# Mutating a nanobody against a Bacteroidales S24 family peptidase

The nanobody covered a patch of strands and loops on an S24 family peptidase from Bacteroidales, where nonpolar side chains lay among polar and charged ones. Every structure and binding outcome described here was computed rather than measured.

Target sequence: MLLKAVKSGHTNYRISEDTKITQPTIGNYVNGKTKPTYANAKILIDYFSGINIKPKELANPTDTLTPIKTNNQGVPYYNVDFIGGFDLVENDQTTTPDYYIDFQKYNSADCWCNVTGHSMEPSISNGDIIALKEIKEWRIFLPFGEIYAIVTPEHKTIKKVTGTLNPEKFLLIPLNSSTEFQPQEIPISIIMKVYKVLGCVKKF

Starting nanobody: QVQLVESGGGLVRTGGSLRLSCAASGSFSGSLVFKWYRQAPGLQREWIATIYDIYYTEYASSVEGRFTGSRENEETVYLYLNNLEPEDTAVYYCEVYVVSSKESYWGQGTQVTVSS

This is the structural model for those sequences.
């Protein structure tokens, strides 16, 4: 993964300055002498995807600590299910948001939409709304152990994602511990888009 | 089709450490997900950890911070038991879930005994 990032024109020095991971440590990752820790892997993937992990981020005061429906301020909300209706958001140029959500914690999202299903309960409940941020460079690095919304040609799903010993596959992990929800492998080659699920709230 | 062997149990004093291992053998393909459980005398079996890959393990809150799971290869996982207390005395079981076949297999368990 880091070899592809180095080939994309980033130097070990620039990566080190922007992530605060030392140049020797990055060099050892690039050369294959050590594997990244989970924390360092997450920092690097967020860096290359355009989502930077800042050492200290003091939020400037905003007017809201709770979600607020607005006409044109904040992040667009589409009244469709991610699993069953999100194709309209991606493919239909006439699809417009029902409203916008201004919620400081999640205003970095690209959109909000509905979720249905029970495979992520109790963490994400049927009927919740979720904030999605597209990860365009997910093929370079994708932090494992996080919750993603995944688009394939035939279906969409929301799961925790980790790797497998086969580098061509991901393992999709439901958070619901019921035996009816089990891990599944998915070929990476069929994945079209990956969104990070930034958070969820009860629909209001 | 899959056989599991746990090992590494034994007697240890309070504050001590042990490394348990679980090795799968037999015919299987695709991903294996390893889980650790324990059962103290007179109690129900308790889930303690799930090992998905070399970087991702989930833990029960009762053992988080003291127990560490790791994966050596496709077929072998470890559970490092640190800062052991008498309440950790139990038979420790390994389960493997074979993702492709959706089947689970269990070992016979290894005894861990923590003395004061």
């Amino acid at each position: 993964m880091l070899l592809k990032a180095v080939k994309s024109g980033h130097t070990n020095y620039r990566i080190s300055e922007d992530t605060k991971i030392t140049q020797p440590t990055i060099g050892n990752y690039v050369n294959g002498k050590t594997k990244p820790t989970y924390a360092n892997a997450k920092i690097l993937i967020d860096y290359f995807s355009g989502i930077n992990i800042k050492p200290k981020e003091l939020a400037n005061p905003t007017d809201t600590l709770t979600p607020i429906k607005t006409n044109n301020q904040g992040v667009p909300y589409y009244n469709v299910d991610f699993i069953g209706g999100f194709d309209l958001v991606e493919n239909d140029q006439t699809t417009t948001p029902d409203y916008y959500i201004d919620f400081q914690k999640y205003n970095s999202a690209d959109c909000w939409c509905n979720v249905t299903g029970h495979s992520m309960e109790p963490s994400i409940s049927n009927g919740d709304i979720i904030a999605l941020k597209e990860i365009k460079e997910w093929r370079i690095f994708l932090p494992f152990g996080e919750i993603y919304a995944i688009v394939t040609p035939e279906h969409k799903t929301i799961k925790k994602v980790t790797g497998t010993l086969n580098p061509e596959k991901f393992l999709l992990i439901p958070l619901n511990s019921s035996t009816e929800f089990q891990p599944q492998e998915i070929p990476i080659s069929i994945i079209m888009k990956v969104y990070k699920v930034l958070g969820c709230v009860k629909k209001f | 089709q899959v056989q599991l062997v746990e090992s590494g149990g034994g007697l240890v004093r309070t504050g001590g450490s042990l490394r348990l291992s679980c090795a799968a053998s037999g015919s299987f393909s695709g991903s294996l997900v390893f889980k650790w459980y324990r059962q103290a005398p007179g109690l129900q079996r308790e889930w303690i950890a799930t090992i998905y890959d070399i970087y991702y393990t989930e833990y029960a809150s009762s053992v988080e911070g003291r127990f560490t799971g790791s994966r050596e290869n496709e077929e072998t996982v470890y559970l490092y038991l640190n800062n052991l207390e008498p309440e950790d005395t139990a038979v420790y079981y390994c389960e493997v879930y074979v993702v492709s076949s959706k089947e689970s297999y269990w070992g016979q368990g290894t005894q861990v005994t923590v003395s004061s």

Residues are numbered sequentially along each chain, not by an antibody scheme. Each candidate mutated the baseline, meaning the best nanobody so far. Residues belong to the nanobody unless marked as the target's.

## 1. Y56->K + Y97->R

In CDR2, Y56 lay against target G145, K160 and I173, hydrogen-bonding to the lysine. In CDR3, Y97 touched target Q182 and P183. The candidate ranked lower. No reliable pose emerged, perhaps partly because K56 would face a like charge.

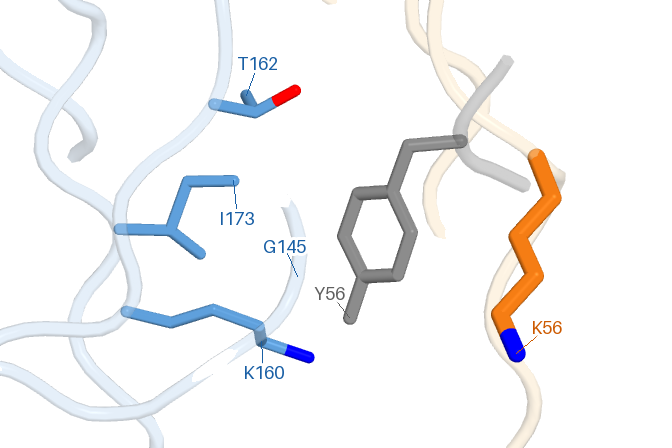
Y56->K is shown with the old side chain gray, the new one orange, and target G145, K160, T162 and I173 blue. Throughout, dashed lines are the polar contacts of just the one model drawn; the discussion ignores those that don't recur across predictions.

## 2. Y52->H + D53->H + Y56->V

Within CDR2, Y52 rested on target L171 and I173, D53 hydrogen-bonded to target T162 and the G163 backbone, and Y56 met target K160. The predicted effect was negative. Placement was uncertain, and shrinking both tyrosines may have cost nonpolar packing.

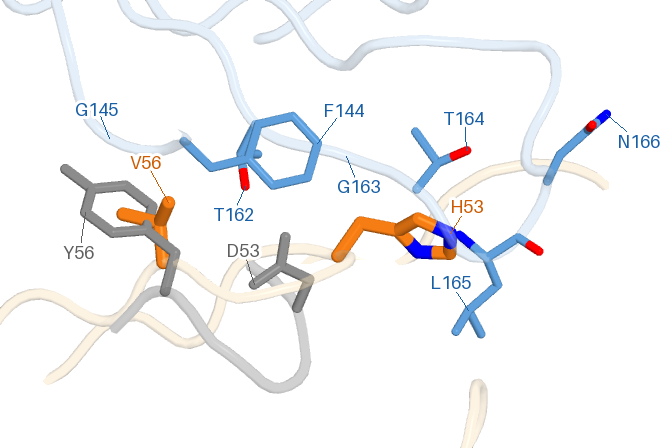
D53->H + Y56->V are overlaid on the earlier pose near target G145, T162 and G163.

## 3. I54->R + T57->M + S104->T

Neither I54 and T57 in CDR2 nor S104 in CDR3 consistently touched the target. This candidate was predicted to bind better and became the baseline. The replacements made no lasting contacts either. V99 newly reached target E185, but the contacts did not clearly explain the gain.

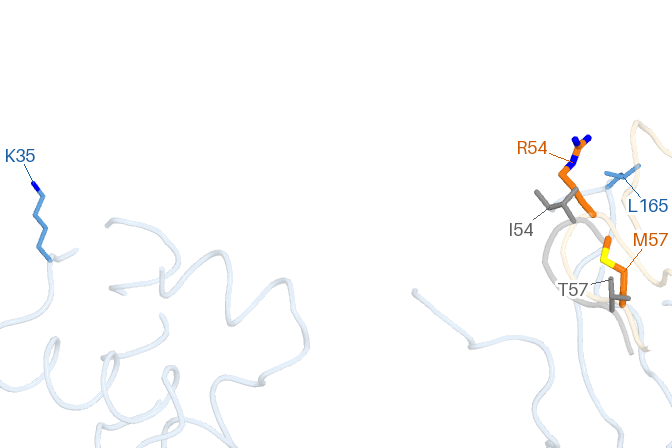
I54->R + T57->M appear with target K35 and L165.

## 4. S31->Q + D53->F + Y97->H

S31 in CDR1 hydrogen-bonded to target E185 through both backbone and side chain. D53 bonded to target T162, and Y97 touched target Q182 and P183. The combination was predicted to be severely damaging. No dependable complex formed, possibly because phenylalanine could not replace the aspartate's hydrogen bond.

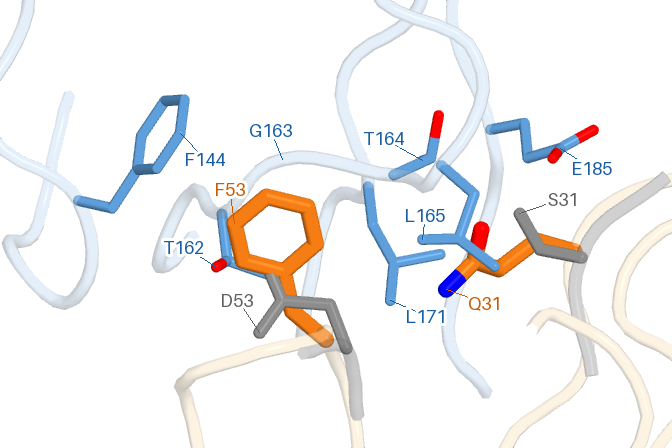
S31->Q + D53->F are superimposed on the earlier pose beside target T162, G163 and E185.

## 5. F28->W + D53->S

F28 in CDR1 had no stable target partner, while D53 bonded to target T162 and touched target G163. The candidate ranked far higher, and both mutations were kept.

S53 retained the hydrogen bond and nestled against that threonine, while W28 stayed off the interface. Y52 gained target P183, and Y55 gained target F144. A smaller, neutral residue may have let CDR2 settle closer, although neither mutation was tested alone.

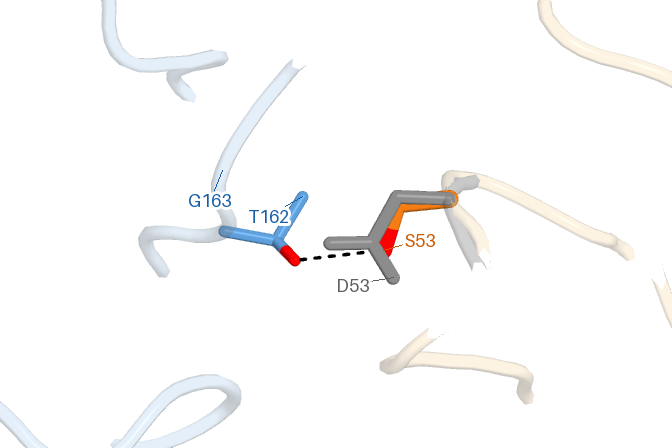
D53->S appears beside target T162 and G163, with the old binder laid onto the new pose.

## 6. Y52->F + Y97->G + V99->P

Y52 covered target L171, I173 and P183. In CDR3, Y97 met target Q182 and P183, and V99 met target L171, Q184 and E185. The predicted effect was strongly negative. F52 lost target P183, G97 had no persistent contact, and P99 only grazed the surface, suggesting that CDR3 had lost much of its packing.

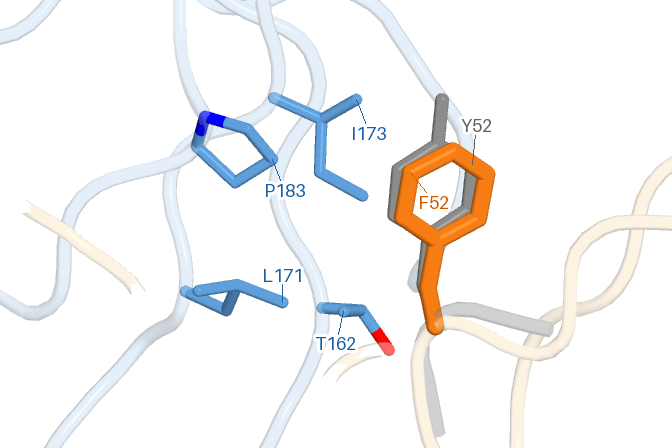
Y52->F is drawn with target L171, I173 and P183.

## 7. Y52->R + Y56->F + Y97->H

Y52 and Y56 shared target I173, while Y97 leaned on target Q182 and P183. This candidate ranked far lower. Its position was unresolved, and placing arginine's charge against a nonpolar patch was one plausible cause.

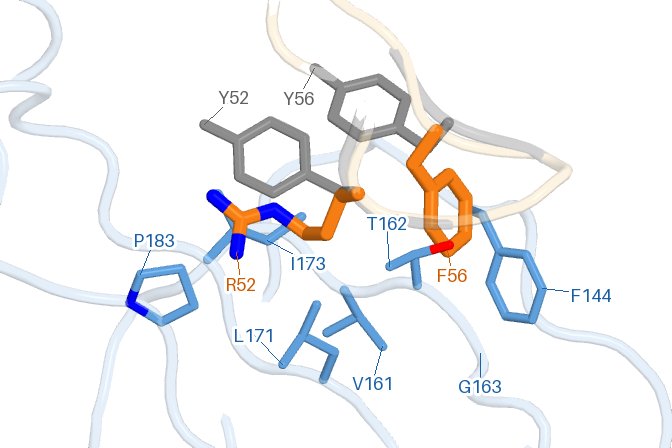
Y52->R + Y56->F are overlaid on the earlier pose near target L171, I173 and P183.

## 8. Y52->R + S53->D + Y97->V

Y52 and Y97 both touched target P183, and S53 bonded to target T162. Binding was predicted to be much worse. No trustworthy pose was found. Arginine was again a suspect, though restoring aspartate or removing the ring at 97 could also have contributed.

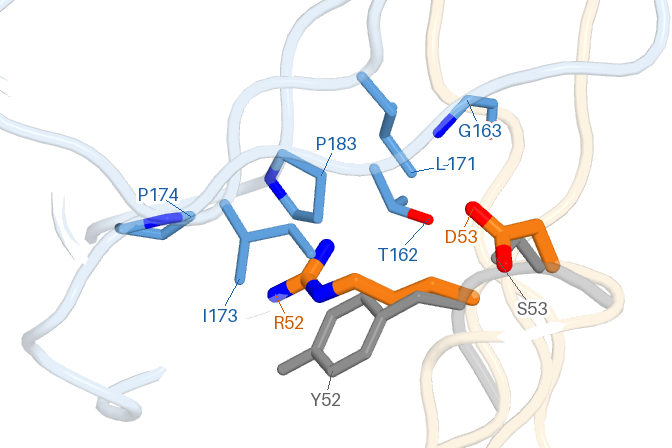
Y52->R + S53->D are placed on the earlier pose beside target T162, L171 and I173.

## 9. S31->H + V99->D

S31 hydrogen-bonded to target E185, and V99 lay against target L171, Q184 and E185. The pair was predicted to be damaging.

H31 kept the backbone bond and reached target T164 and L171, but lost the side-chain bond. D99 bonded to the backbone of target E185 while sitting near its negative charge. Repulsion may have helped outweigh the new contacts.

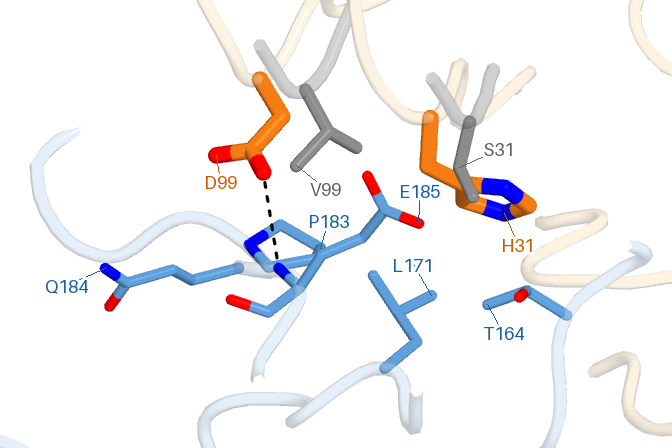
S31->H + V99->D appear with target T164, L171, Q184 and E185.

## 10. Y56->N + E58->L

Y56 rested on target G145, K160 and I173, while E58 in CDR2 formed a salt bridge with that lysine. The candidate ranked much lower. It could not be placed reliably, plausibly because aromatic packing and charge pairing were removed together.

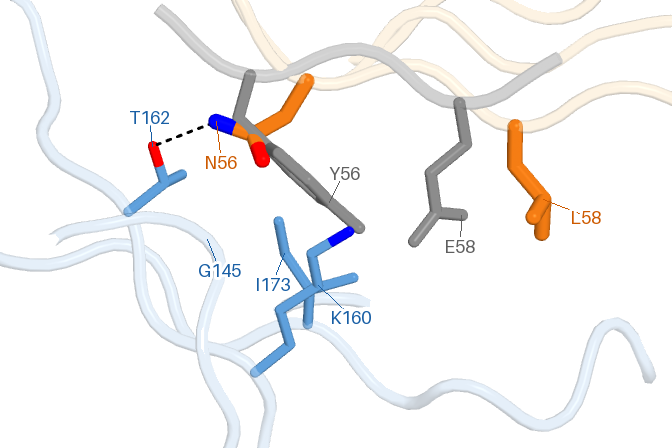
Y56->N + E58->L are shown with target G145, K160 and I173.

## 11. G30->R + S31->F + R54->K

G30 in CDR1 brushed target E185, S31 hydrogen-bonded to it, and R54 grazed target L165. A strongly negative effect was predicted. The binding mode was unclear, and the bulky CDR1 replacements may have crowded the interface.

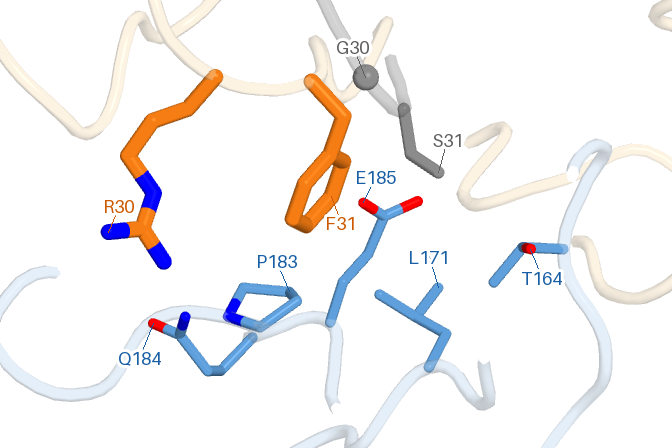
G30->R + S31->F are drawn with target T164, L171 and E185.

## 12. Y52->R + Y55->Q + Y56->W

These CDR2 tyrosines touched target L171, F144 and K160, respectively, among other residues. Replacing them was predicted to be highly damaging. As with the earlier R52 candidates, no convincing pose emerged, which implicated arginine without isolating it.

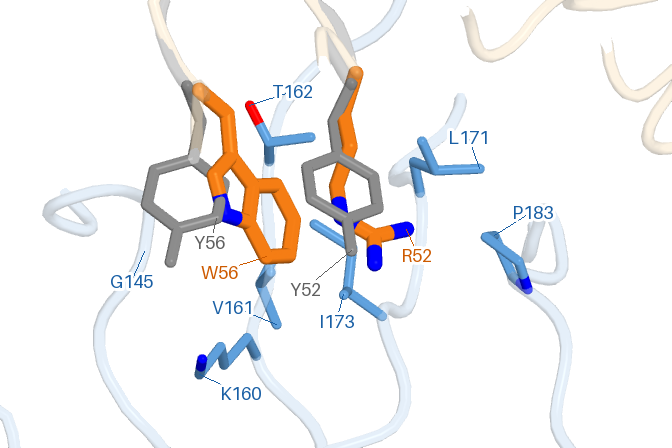
Y52->R + Y56->W are superimposed on the earlier pose near target K160, L171 and I173.

## 13. W28->Y + R54->V + M57->Q

W28 and M57 lacked regular target contacts, and R54 only skimmed target L165. The mutations were predicted to be tolerated, ranking about level with the baseline, which was retained. None of the replacements engaged the target, though Y55 gained target G163. These peripheral positions appeared permissive.

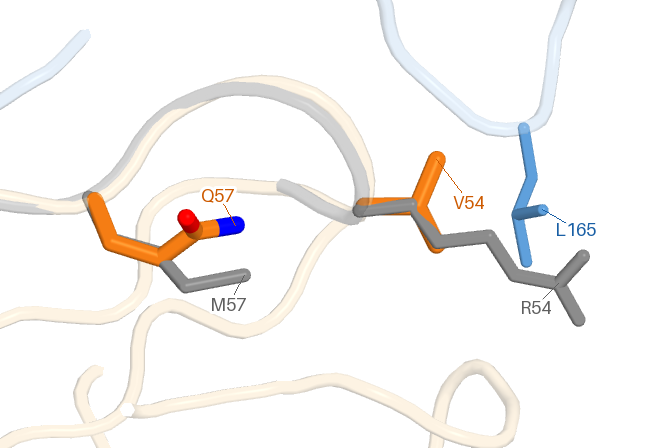
R54->V + M57->Q appear with target L165.

## 14. V33->M + S53->Q

V33 in CDR1 sat against target P183, and S53 bonded to target T162. The candidate was predicted to bind far worse. No settled pose resulted, suggesting too little room for one or both longer side chains.

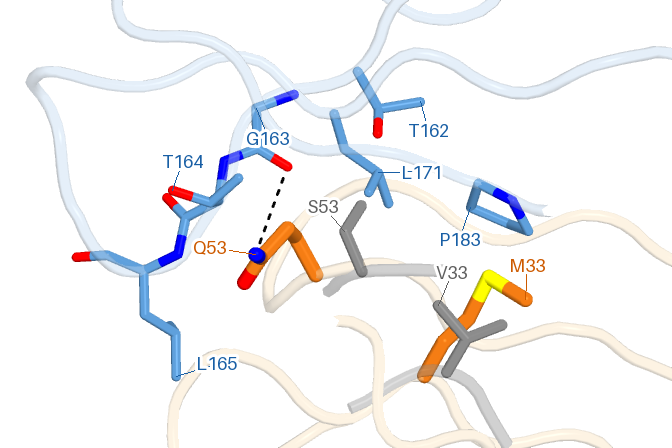
V33->M + S53->Q are shown with target T162, G163 and P183.

## 15. F34->V + Y55->W + Y97->H

F34 in CDR1 made no sustained target contact, Y55 touched target F144, and Y97 met target Q182 and P183. The combination was predicted to be advantageous and became the baseline.

W55 spread across target F144, G163 and T164. H97 gave up target P183 but hydrogen-bonded to target Q182, and V34 remained off the interface. Broader packing and the new bond may both have helped. Histidine at 97 was therefore unlikely to explain candidates 4 and 7 by itself.

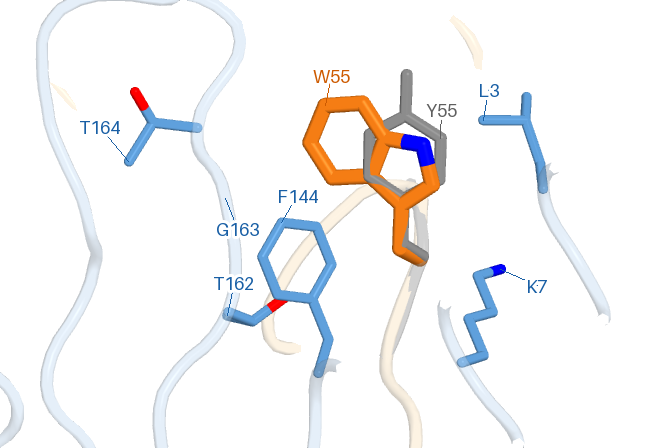
Y55->W appears beside target F144, G163 and T164, with the old binder laid onto the new pose.

## 16. R54->Q + W55->M + E58->T

R54 now rested on target L165, W55 covered target F144, G163 and T164, and E58 paired with target K160. The candidate ranked far lower.

Q54 preserved its contact, but M55 retained only target F144, and T58 lost the salt bridge. A hydrogen bond gained between Y56 and target K160 apparently did not compensate.

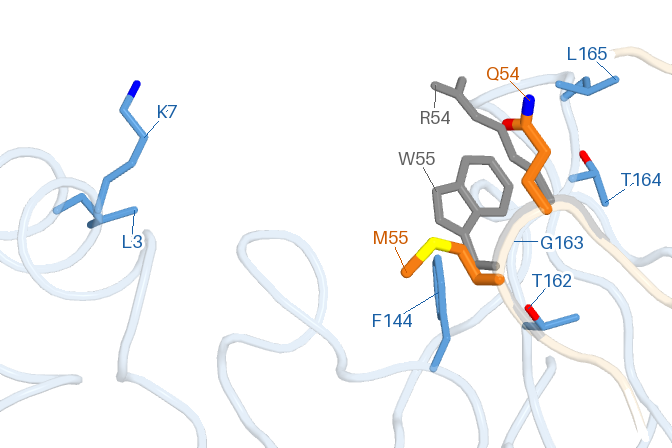
R54->Q + W55->M are drawn with target F144, G163, T164 and L165.

## What the predictions favored

Candidate 15 was the best design, ranking far higher than the start with a confidently modelled interface. It carried F28->W + F34->V + D53->S + I54->R + Y55->W + T57->M + Y97->H + S104->T.

Final nanobody: QVQLVESGGGLVRTGGSLRLSCAASGSWSGSLVVKWYRQAPGLQREWIATIYSRWYMEYASSVEGRFTGSRENEETVYLYLNNLEPEDTAVYYCEVHVVSSKETYWGQGTQVTVSS

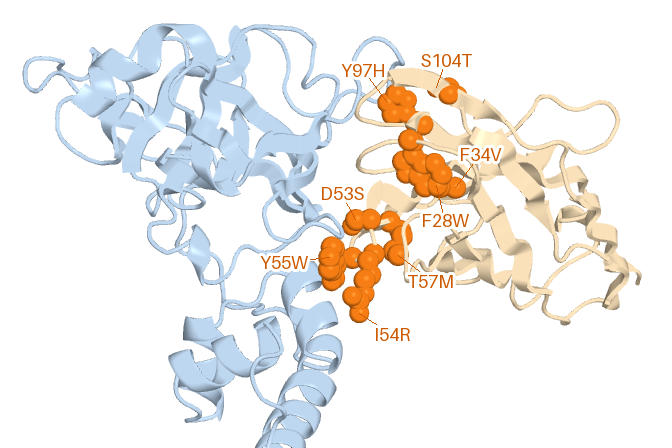
The final complex shows the target in pale blue, the binder in pale orange and the mutated side chains as orange spheres.

Because mutations always came in groups, preferences at single positions remained inferences. The predictions favored an aromatic CDR2, with Y52 on target L171 and I173, W55 across target F144, G163 and T164, and Y56 against target G145, K160 and I173. Alongside these, they favored a small hydrogen-bonding residue at 53 for target T162 and an acidic one at 58 for target K160.

Outside CDR2, the preferred arrangement had S31 bonding to target E185, compact nonpolar valines at 33 and 99, and histidine or tyrosine at 97 beside target Q182. Positions 28, 54 and 57 accepted some variety. The predictions disfavored combinations that put arginine at 52, larger residues at 31, 33 or 53, or aspartate or proline at 99, as well as those that replaced Y56 or removed the E58 salt bridge.